# Reshaping a nanobody against a SnoaL-like protein

The target, a SnoaL-like domain-containing protein from Gammaproteobacteria: MTTSETTIRAYIDAYNAFDIGKMCSLMHDDILFENITGEAVNLRTSGLDEFRQTAEQGKVWFSERLQTIKRIEDAGSHNVVEISYTAIVAVDLPNGLKKGDDLSLEGVSHFYITDGKISILRDFS

The starting nanobody: QVQLVESGGGLVQAGGSLRLSCGASGTIAYGPIMGWYRQASGKQRELVASINIGGITIYADSVKGRFTISRDNAKNTVYLQMNSLKPEDTAVYYCKAIFNFGPMSITYWGQGTQVTVSS

Co-folded model of the target and the binder:
Amino acid sequence: MTTSETTIRAYIDAYNAFDIGKMCSLMHDDILFENITGEAVNLRTSGLDEFRQTAEQGKVWFSERLQTIKRIEDAGSHNVVEISYTAIVAVDLPNGLKKGDDLSLEGVSHFYITDGKISILRDFS
Amino acid sequence: QVQLVESGGGLVQAGGSLRLSCGASGTIAYGPIMGWYRQASGKQRELVASINIGGITIYADSVKGRFTISRDNAKNTVYLQMNSLKPEDTAVYYCKAIFNFGPMSITYWGQGTQVTVSS
């Protein structure tokens, strides 16, 4: 297992455990995070403070959340990670899901890793 | 279900200002990313500006310095203040709510409001 894969798996484990501090510890101080739909960047954060704020806000939707790695592809400059996302809703969602309902979706993340830490994270939905 | 209702569009002369509002009906607990997108005739829909509940924003280069996005979380409302309007800003403007979950999201679009900037 490469150093990059070790970092990616540790990050995803921390995400699944709701451990924002551990997620941040795996990132460079100047981390760039982007949330993307299609070709549009919906949100960009710069640095750990902004990333942490965003990640803390994201904790509240689910009582359980699980990103499962389907595939990691080394694309040279970054790793492409295909993810199966499952979760149990903690609050009523505007799409009609109620507290306690199951959610299952697919996603892709791009991890740019420098010196064993994430320098850029792009989440595609 | 969230329903997004835009208002504030209209006809304005170049150099003028408009303020768009997007009200969300239903429960928007924990605040999604809110954004304004626009689609000019014959073009693809493009991001204009977005803002998360914590106030982190992005702007398209073409509107930076002229447009300001803001939100009132207590009213579940997002605003787009558009100053120094140009004919190139003519488009249908759409409000979008994005409930982001890492590499996943659930999104909703408003119906759109027309902005026409005459020279």

The site spans the target's sheet and the helices and loops beside it. The binder's CDR3 lies along the sheet at target Asn35, Tyr85 and Asp123, while CDR2 sits between strand residue Leu43 and the helix carrying Glu50, Gln53 and Gln57. CDR1 and the flanks of CDR3 cover a largely nonpolar patch around target Trp61 and Pro94.

Structures and binding changes alike are computed predictions, not laboratory measurements. Each design is made from, and compared with, the best so far, the incumbent. Numbering is sequential along each chain rather than by an antibody scheme.

## Met104 to Trp

Met104, in CDR3, rests against target Tyr85, Leu105 and Glu106. Swapping it for tryptophan is predicted to diminish binding, so the starting design stays. The indole reaches target Leu103 and keeps Leu105 but gives up Tyr85 and Glu106, and binder Pro103 loses target Ile83. The rigid ring probably follows the sheet less well than a flexible chain.

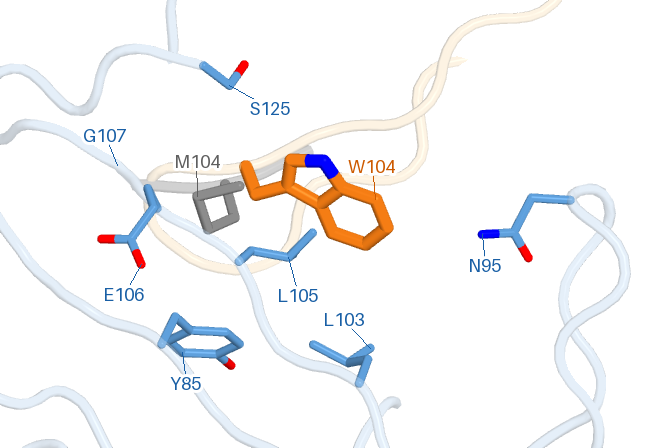
Met104 to Trp near target Tyr85, Leu103 and Leu105, with the old side chain gray, the new one orange and target residues blue. Each close-up shows one of several predicted models, with close polar atoms joined by dashes; a bond that most other predictions lack is treated as absent in the text.

## Gly102 to His

Gly102 of CDR3 only grazes target Tyr15, Asn35 and Asp123. Histidine here is predicted to destabilize the complex and is dropped. It does fill space, meeting target Phe33 and hydrogen bonding to Tyr11, Tyr15 and Asp123, but CDR2 loses contacts with target Leu43 and Val41. Burying a polar ring may cost more than those bonds repay.

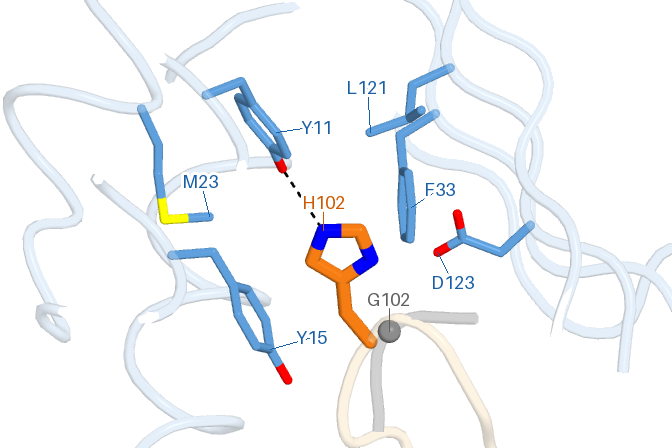
Gly102 to His among target Tyr11, Tyr15, Phe33 and Asp123.

## Asn100 to Glu

Asn100 of CDR3 leans on target Asn35. With glutamate, predicted binding is essentially unchanged, and the incumbent stands. The contact survives, and the new carboxylate lies near target Asp123, a pairing of like charges with no evident net cost.

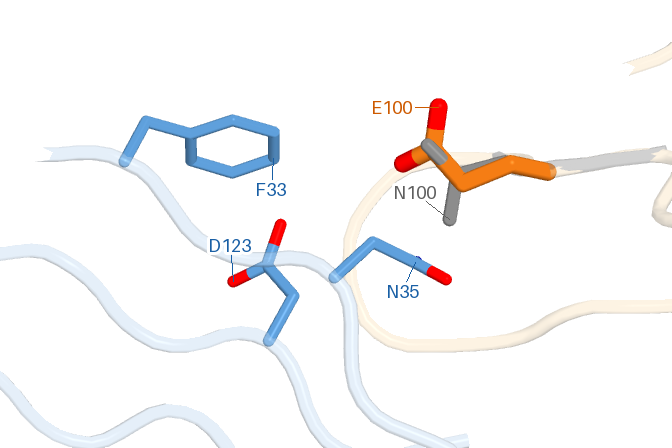
Asn100 to Glu beside target Asn35 and Asp123.

## Gly54 to Asp

In CDR2, Gly54 brushes Gln53 and Gln57 of the target helix. Aspartate is predicted to destabilize the complex severely, and glycine stays. No reliable pose emerges, so the cause is uncertain, though repulsion from target Glu50 on that helix is plausible.

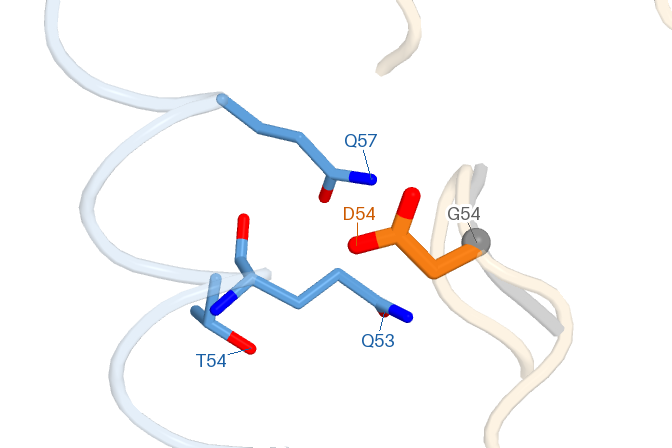
Gly54 to Asp, laid onto the earlier design's pose, with target Gln53, Thr54 and Gln57.

## Ile58 to Asn and Gly102 to Leu

Ile58 of CDR2 covers target Val41, Asn42 and Arg44, while binder Gly102 scarcely meets the target. The pair is predicted to diminish binding and is discarded. Leu102 reaches target Phe33, Phe51 and Ala55, but binder Asn58 finds no lasting partner, the pose shifts, and hydrogen bonds to target Asn42 disappear. Losses around CDR2 may outweigh useful nonpolar packing, though the swaps cannot be separated.

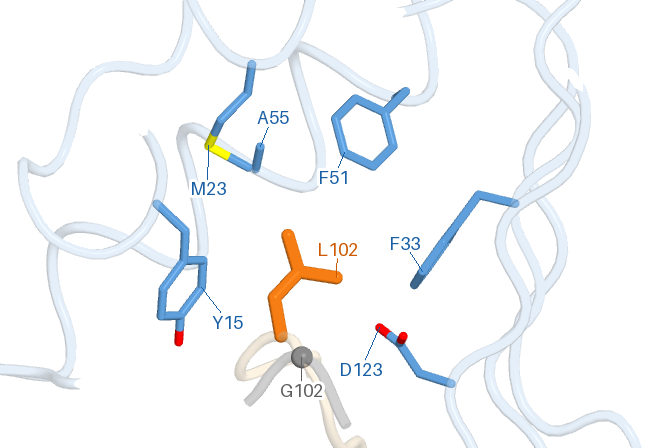
Gly102 to Leu with target Tyr15, Phe33, Phe51 and Ala55.

## Tyr30 to Asp, Asn52 to Asp, Phe99 to Ala and Met104 to Arg

Binder Tyr30 and Phe99 both touch target Trp61, Asn52 meets target Leu43, and Met104 lies on the sheet. Together these swaps are predicted to diminish binding drastically, and none is kept. The binder cannot be placed with confidence. Removing aromatic cover from the nonpolar patch while adding charges is a likely cause.

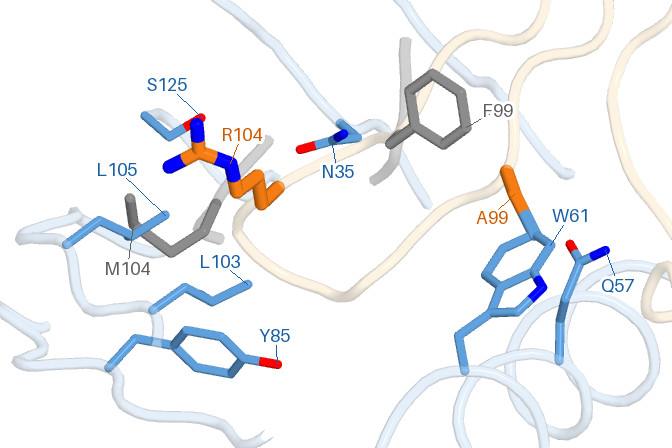
Met104 to Arg and Phe99 to Ala, with target Trp61, Tyr85 and Leu105.

## Tyr30 to Val, Phe99 to Tyr, Asn100 to Ser and Phe101 to Leu

The binder's Tyr30, Phe99 and Phe101 gather around target Trp61, with Asn100 against target Asn35. The predicted stability of the complex hardly moves, leaving the incumbent in place. Val30 and Tyr99 keep target Trp61, Ser100 hydrogen bonds to target Asn35, and Leu101 retains target Phe62 and Tyr85. Small gains seem to balance the shorter reach of valine and leucine.

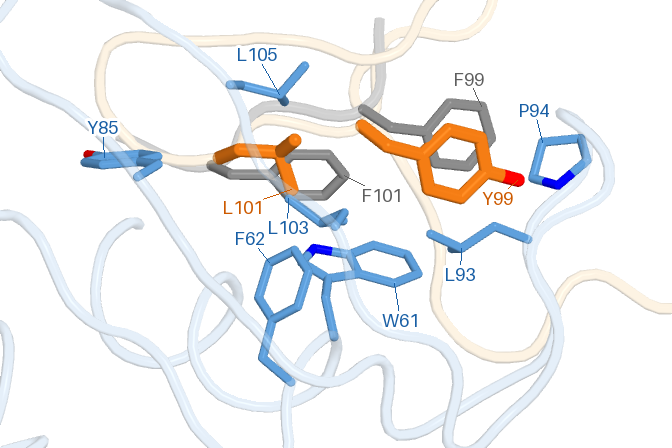
Phe101 to Leu and Phe99 to Tyr near target Trp61, Phe62, Tyr85 and Pro94.

## Gly54 to Pro and Phe101 to His

Binder Gly54 skims the target helix, and Phe101 sits among target Trp61, Phe62 and Tyr85. This design is predicted to bind about as well as the incumbent, which stays. Pro54 settles against target Gln53 and Gln57, while His101 hydrogen bonds to target Tyr15, Arg65, Tyr85 and the Gly58 backbone. Those bonds may only just repay the cost of taking histidine out of water.

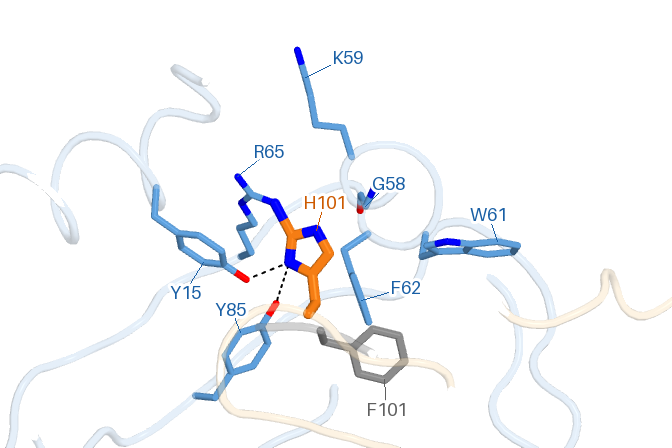
Phe101 to His with target Tyr15, Gly58, Arg65 and Tyr85.

## Phe99 to Met and Phe101 to Val

In CDR3, Phe99 bridges target Trp61 and Pro94, and Phe101 occupies the neighbouring aromatic cluster. Replacing both is predicted to destabilize the complex greatly, so the design is set aside. There is no trustworthy pose to inspect. A short, branched valine may be unable to span the cluster, particularly with the other ring also gone.

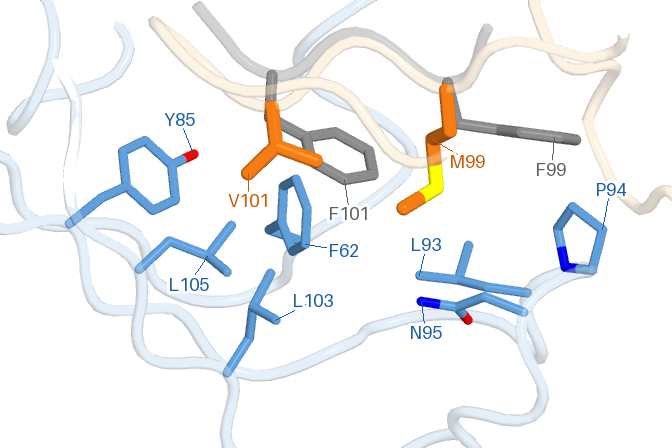
Phe101 to Val and Phe99 to Met, with target Phe62, Tyr85 and Pro94.

## Gly31 to Phe, Gly54 to Phe, Phe99 to Met and Asn100 to Ile

Binder Gly31, in CDR1, just reaches target Trp61, and Gly54 just reaches the helix. Phe99 lies on target Trp61 and Pro94, and Asn100 on target Asn35. The combination is predicted to boost binding and becomes the incumbent.

Phe31 now bridges target Trp61 and Pro94, while Met99 fits against target Trp61, Phe62 and Leu93. Phe54 spans strand and helix at target Thr45, Glu50 and Gln53, and Ile100 adds target Leu43. The pose shifts, giving up the hydrogen bonds from binder Tyr37 and Ser50 to target Asn42. Broader nonpolar burial probably explains the gain, though no single swap can claim it. Met99 is evidently acceptable here, which casts suspicion on Val101 in the previous design.

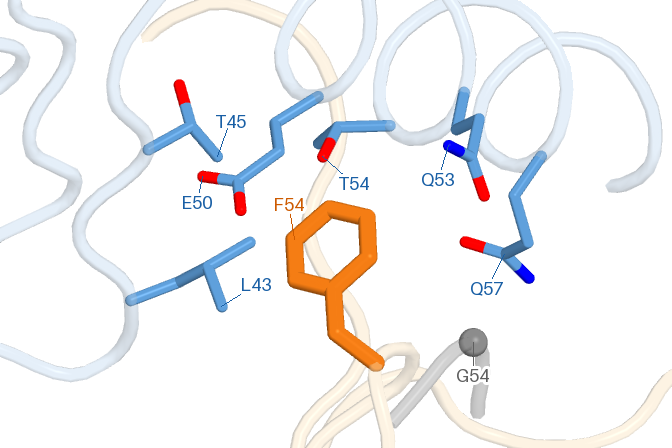
Gly54 to Phe with target Thr45, Glu50 and Gln53.

## Pro103 to Gly, Met104 to Asp, Ser105 to His and Tyr108 to Trp

In the new incumbent, Pro103 and Met104 lie on the sheet around target Tyr85, Ser105 hydrogen bonds to target Thr37 and Ser125, and Tyr108 meets target Pro94 and Asn95. These CDR3 swaps are predicted to diminish binding sharply and are not carried forward. No dependable pose results. Glycine may loosen the loop, and aspartate may be unwelcome near target Glu106 and Asp123.

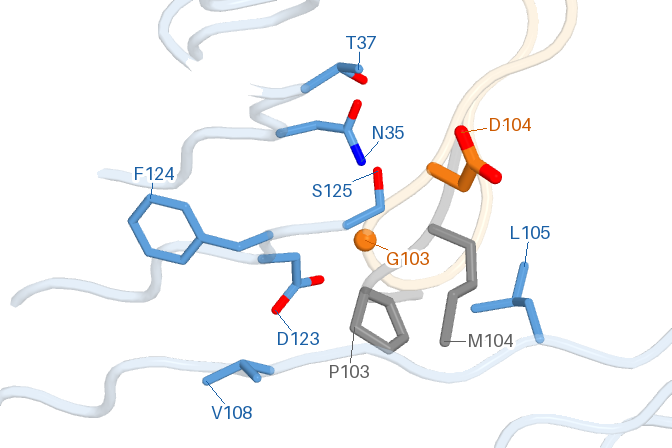
Pro103 to Gly and Met104 to Asp, with target Asn35, Leu105 and Asp123.

## Ile53 to Met

Ile53 of CDR2 touches target Gln57. Methionine is predicted to stabilize the complex, and this design takes over as incumbent. The side chain runs along target Gln53, Thr54 and Gln57, and binder Pro103 picks up target Gly107. Here the credit belongs to one swap, probably because a longer, unbranched chain follows the helix surface more closely.

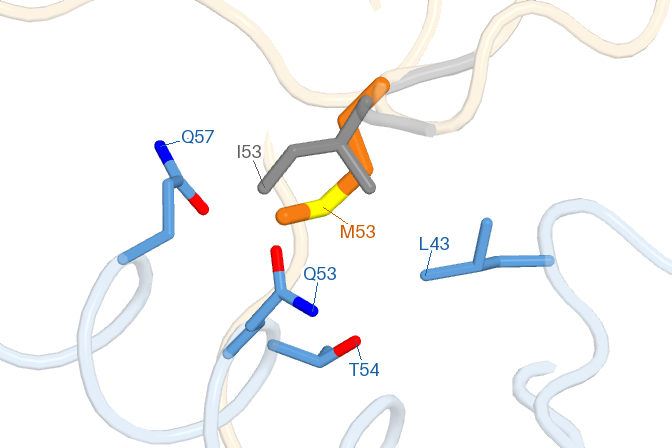
Ile53 to Met beside target Gln53, Thr54 and Gln57.

## Thr107 to His

Thr107, late in CDR3, makes only glancing contact with target Asn95. Histidine leaves predicted binding much as it was and is not adopted. It hydrogen bonds to target Thr37, while binder Pro103 loses target Gly107. A bond at the rim may offer little over one to water.

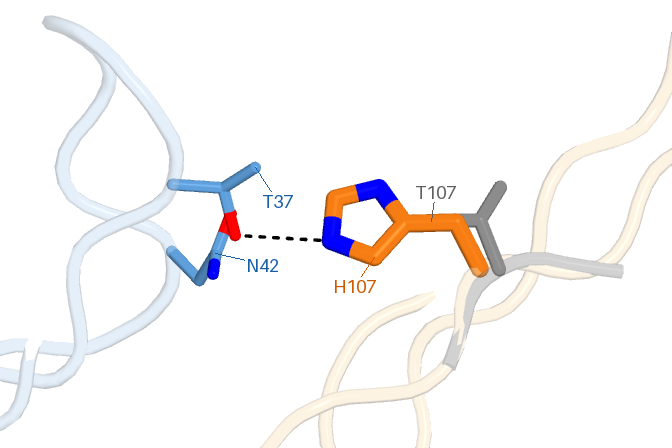
Thr107 to His near target Thr37 and Asn42.

## Phe54 to Ser and Thr107 to Ile

Binder Phe54 covers target Leu43, Thr45, Glu50 and Gln53, whereas Thr107 is hardly engaged. The two swaps are predicted to destabilize the complex markedly, and the incumbent holds. Ser54 hydrogen bonds to target Gln57 and Ile107 touches target Thr37, but binder Tyr30 loses its backbone bond to that glutamine. Losing the phenyl ring is the likelier cause, although neither swap is tested alone.

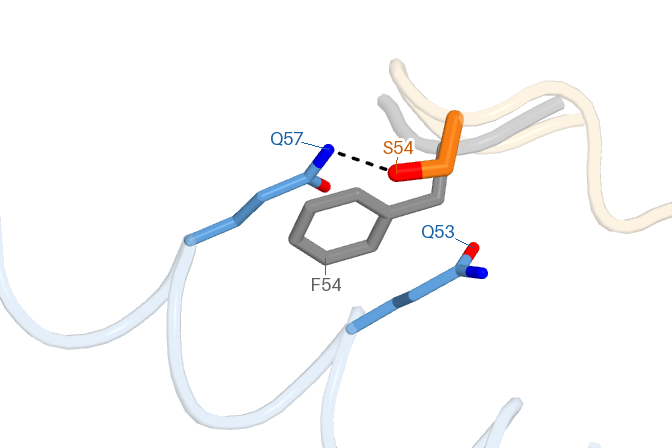
Phe54 to Ser, with the old binder laid onto the new pose, beside target Gln53 and Gln57.

## Tyr30 to Phe, Asn52 to Asp, Ser105 to Ile and Tyr108 to Leu

Binder Tyr30 engages target Gln57, Asn52 touches target Leu43, Ser105 bonds to target Thr37 and Ser125, and Tyr108 lies on target Pro94 and Asn95. The predicted effect is neutral, so the incumbent remains. Phe30, Asp52 and Leu108 keep their predecessors' partners, and Ile105 trades hydrogen bonds for packing against target Ser125. These positions appear tolerant, at 30 perhaps because the bond comes from the backbone.

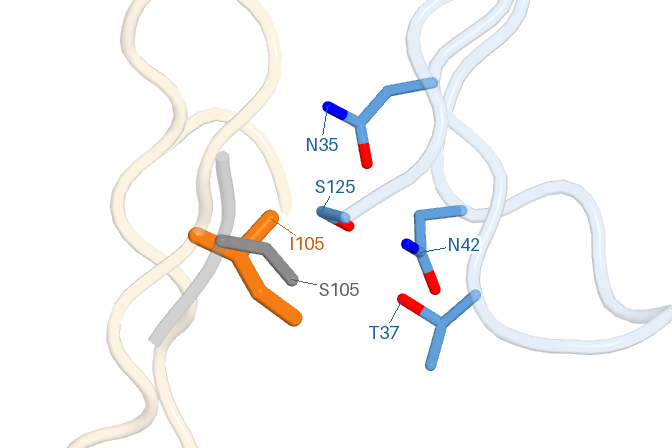
Ser105 to Ile with target Asn35, Thr37 and Ser125.

## Gly102 to Met and Met104 to Lys

Binder Gly102 offers only a backbone hydrogen bond to target Tyr15, while Met104 lies across target Tyr85, Leu105, Glu106 and Gly107. This pair is predicted to boost binding, and both swaps enter the incumbent.

Met102 keeps the backbone bond and fills a pocket lined by target Tyr15, Phe33, Phe51, Thr54 and Ala55. Lys104 stretches along target Leu105, Glu106 and Ser125 and hydrogen bonds to the Glu106 backbone. A flexible nonpolar chain plausibly suits the pocket better than histidine does, and lysine keeps methionine's slender shape while bringing positive charge to an acidic neighbourhood. Either swap, or both, could supply the gain.

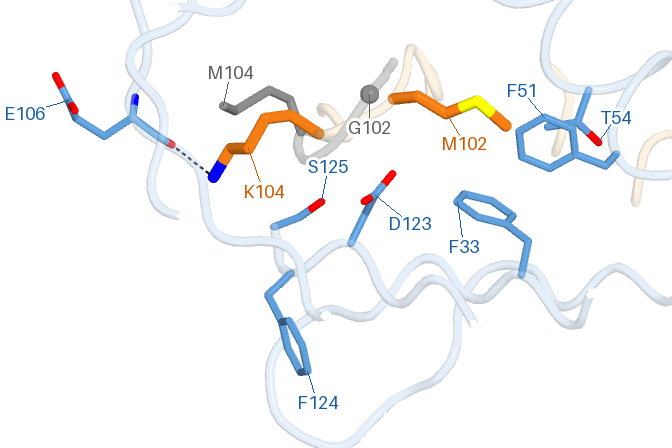
Gly102 to Met and Met104 to Lys, with target Phe33, Phe51, Glu106 and Ser125.

## Ile28 to Pro, Tyr30 to Val, Asn52 to Phe and Phe101 to Leu

In CDR1, Ile28 grazes target Val91 and Tyr30 holds target Gln57. Binder Asn52 meets target Leu43, and Phe101 contacts target Phe62, Tyr85 and Leu105. The set is predicted to diminish binding steeply and is dropped. Pro28 and Val30 largely disengage, and binder Val2 loses contacts with the target's Pro94 loop, although Phe52 and Leu101 still pack. Val30 and Leu101 were tolerated earlier, so a proline distorting CDR1 or crowding at 52 is suspect, but the background has changed too.

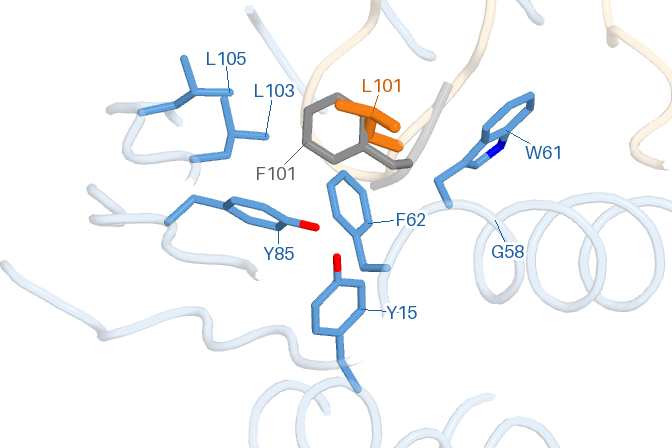
Phe101 to Leu among target Tyr15, Trp61, Phe62 and Tyr85.

## Ile33 to Met, Phe54 to Asn, Phe101 to Tyr and Pro103 to Gln

Binder Ile33 and Phe54 share target Leu43, Phe101 sits in the aromatic cluster, and Pro103 nestles against target Gln67, Ile83, Tyr85 and Asp123. These swaps are predicted to destabilize the complex profoundly, and the incumbent is retained. With no credible pose, contacts cannot explain the result. Making several well-packed side chains more polar is a reasonable guess.

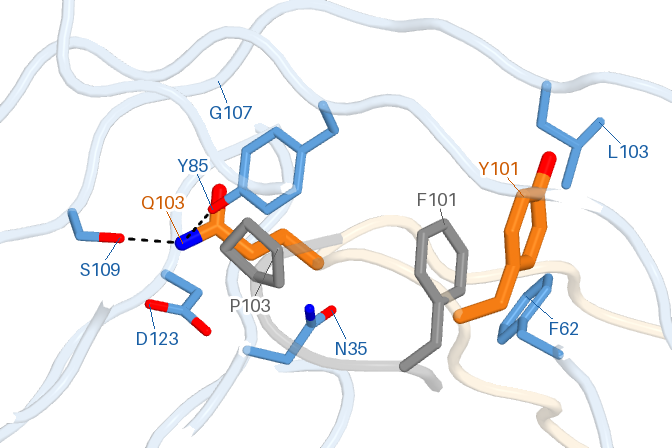
Pro103 to Gln and Phe101 to Tyr, with target Phe62, Tyr85 and Asp123.

## The resulting design and what the target wants

The best design overall: QVQLVESGGGLVQAGGSLRLSCGASGTIAYFPIMGWYRQASGKQRELVASINMFGITIYADSVKGRFTISRDNAKNTVYLQMNSLKPEDTAVYYCKAIMIFMPKSITYWGQGTQVTVSS

It carries Gly31 to Phe, Ile53 to Met, Gly54 to Phe, Phe99 to Met, Asn100 to Ile, Gly102 to Met and Met104 to Lys. It is predicted to bind far better than the start, with a confidently modelled interface.

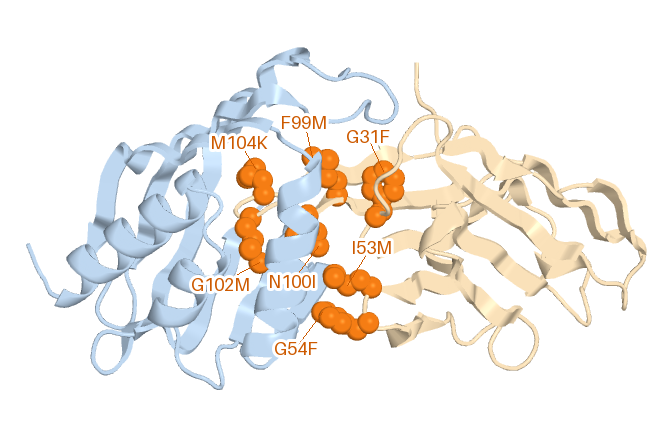
The whole final complex, with the target pale blue, the binder pale orange and side chains that differ from the start as orange spheres.

The predictions favor nonpolar side chains where glycines leave space unused: methionine at binder position 102 for the pocket at target Phe33 and Phe51, and phenylalanines at 31 for the Trp61 and Pro94 patch and at 54 between strand and helix. Each arrives with other swaps, and only Met53, along the target helix, shows a gain by itself.

In CDR3 they favor nonpolar residues at 99 and 100, phenylalanine retained at 101, proline at 103 and a long, slender chain such as lysine at 104. Leucine and histidine can be tolerated at 101, and binder positions 30, 105, 107 and 108 allow some variation.

The predictions argue against aspartate at 54, histidine at 102 and tryptophan at 104. Less directly, they discourage small polar residues at 54, valine at 101 and replacing Pro103. Extra hydrogen bonds bring little by themselves, and the favored designs are those that extend close nonpolar packing while keeping all three loops seated.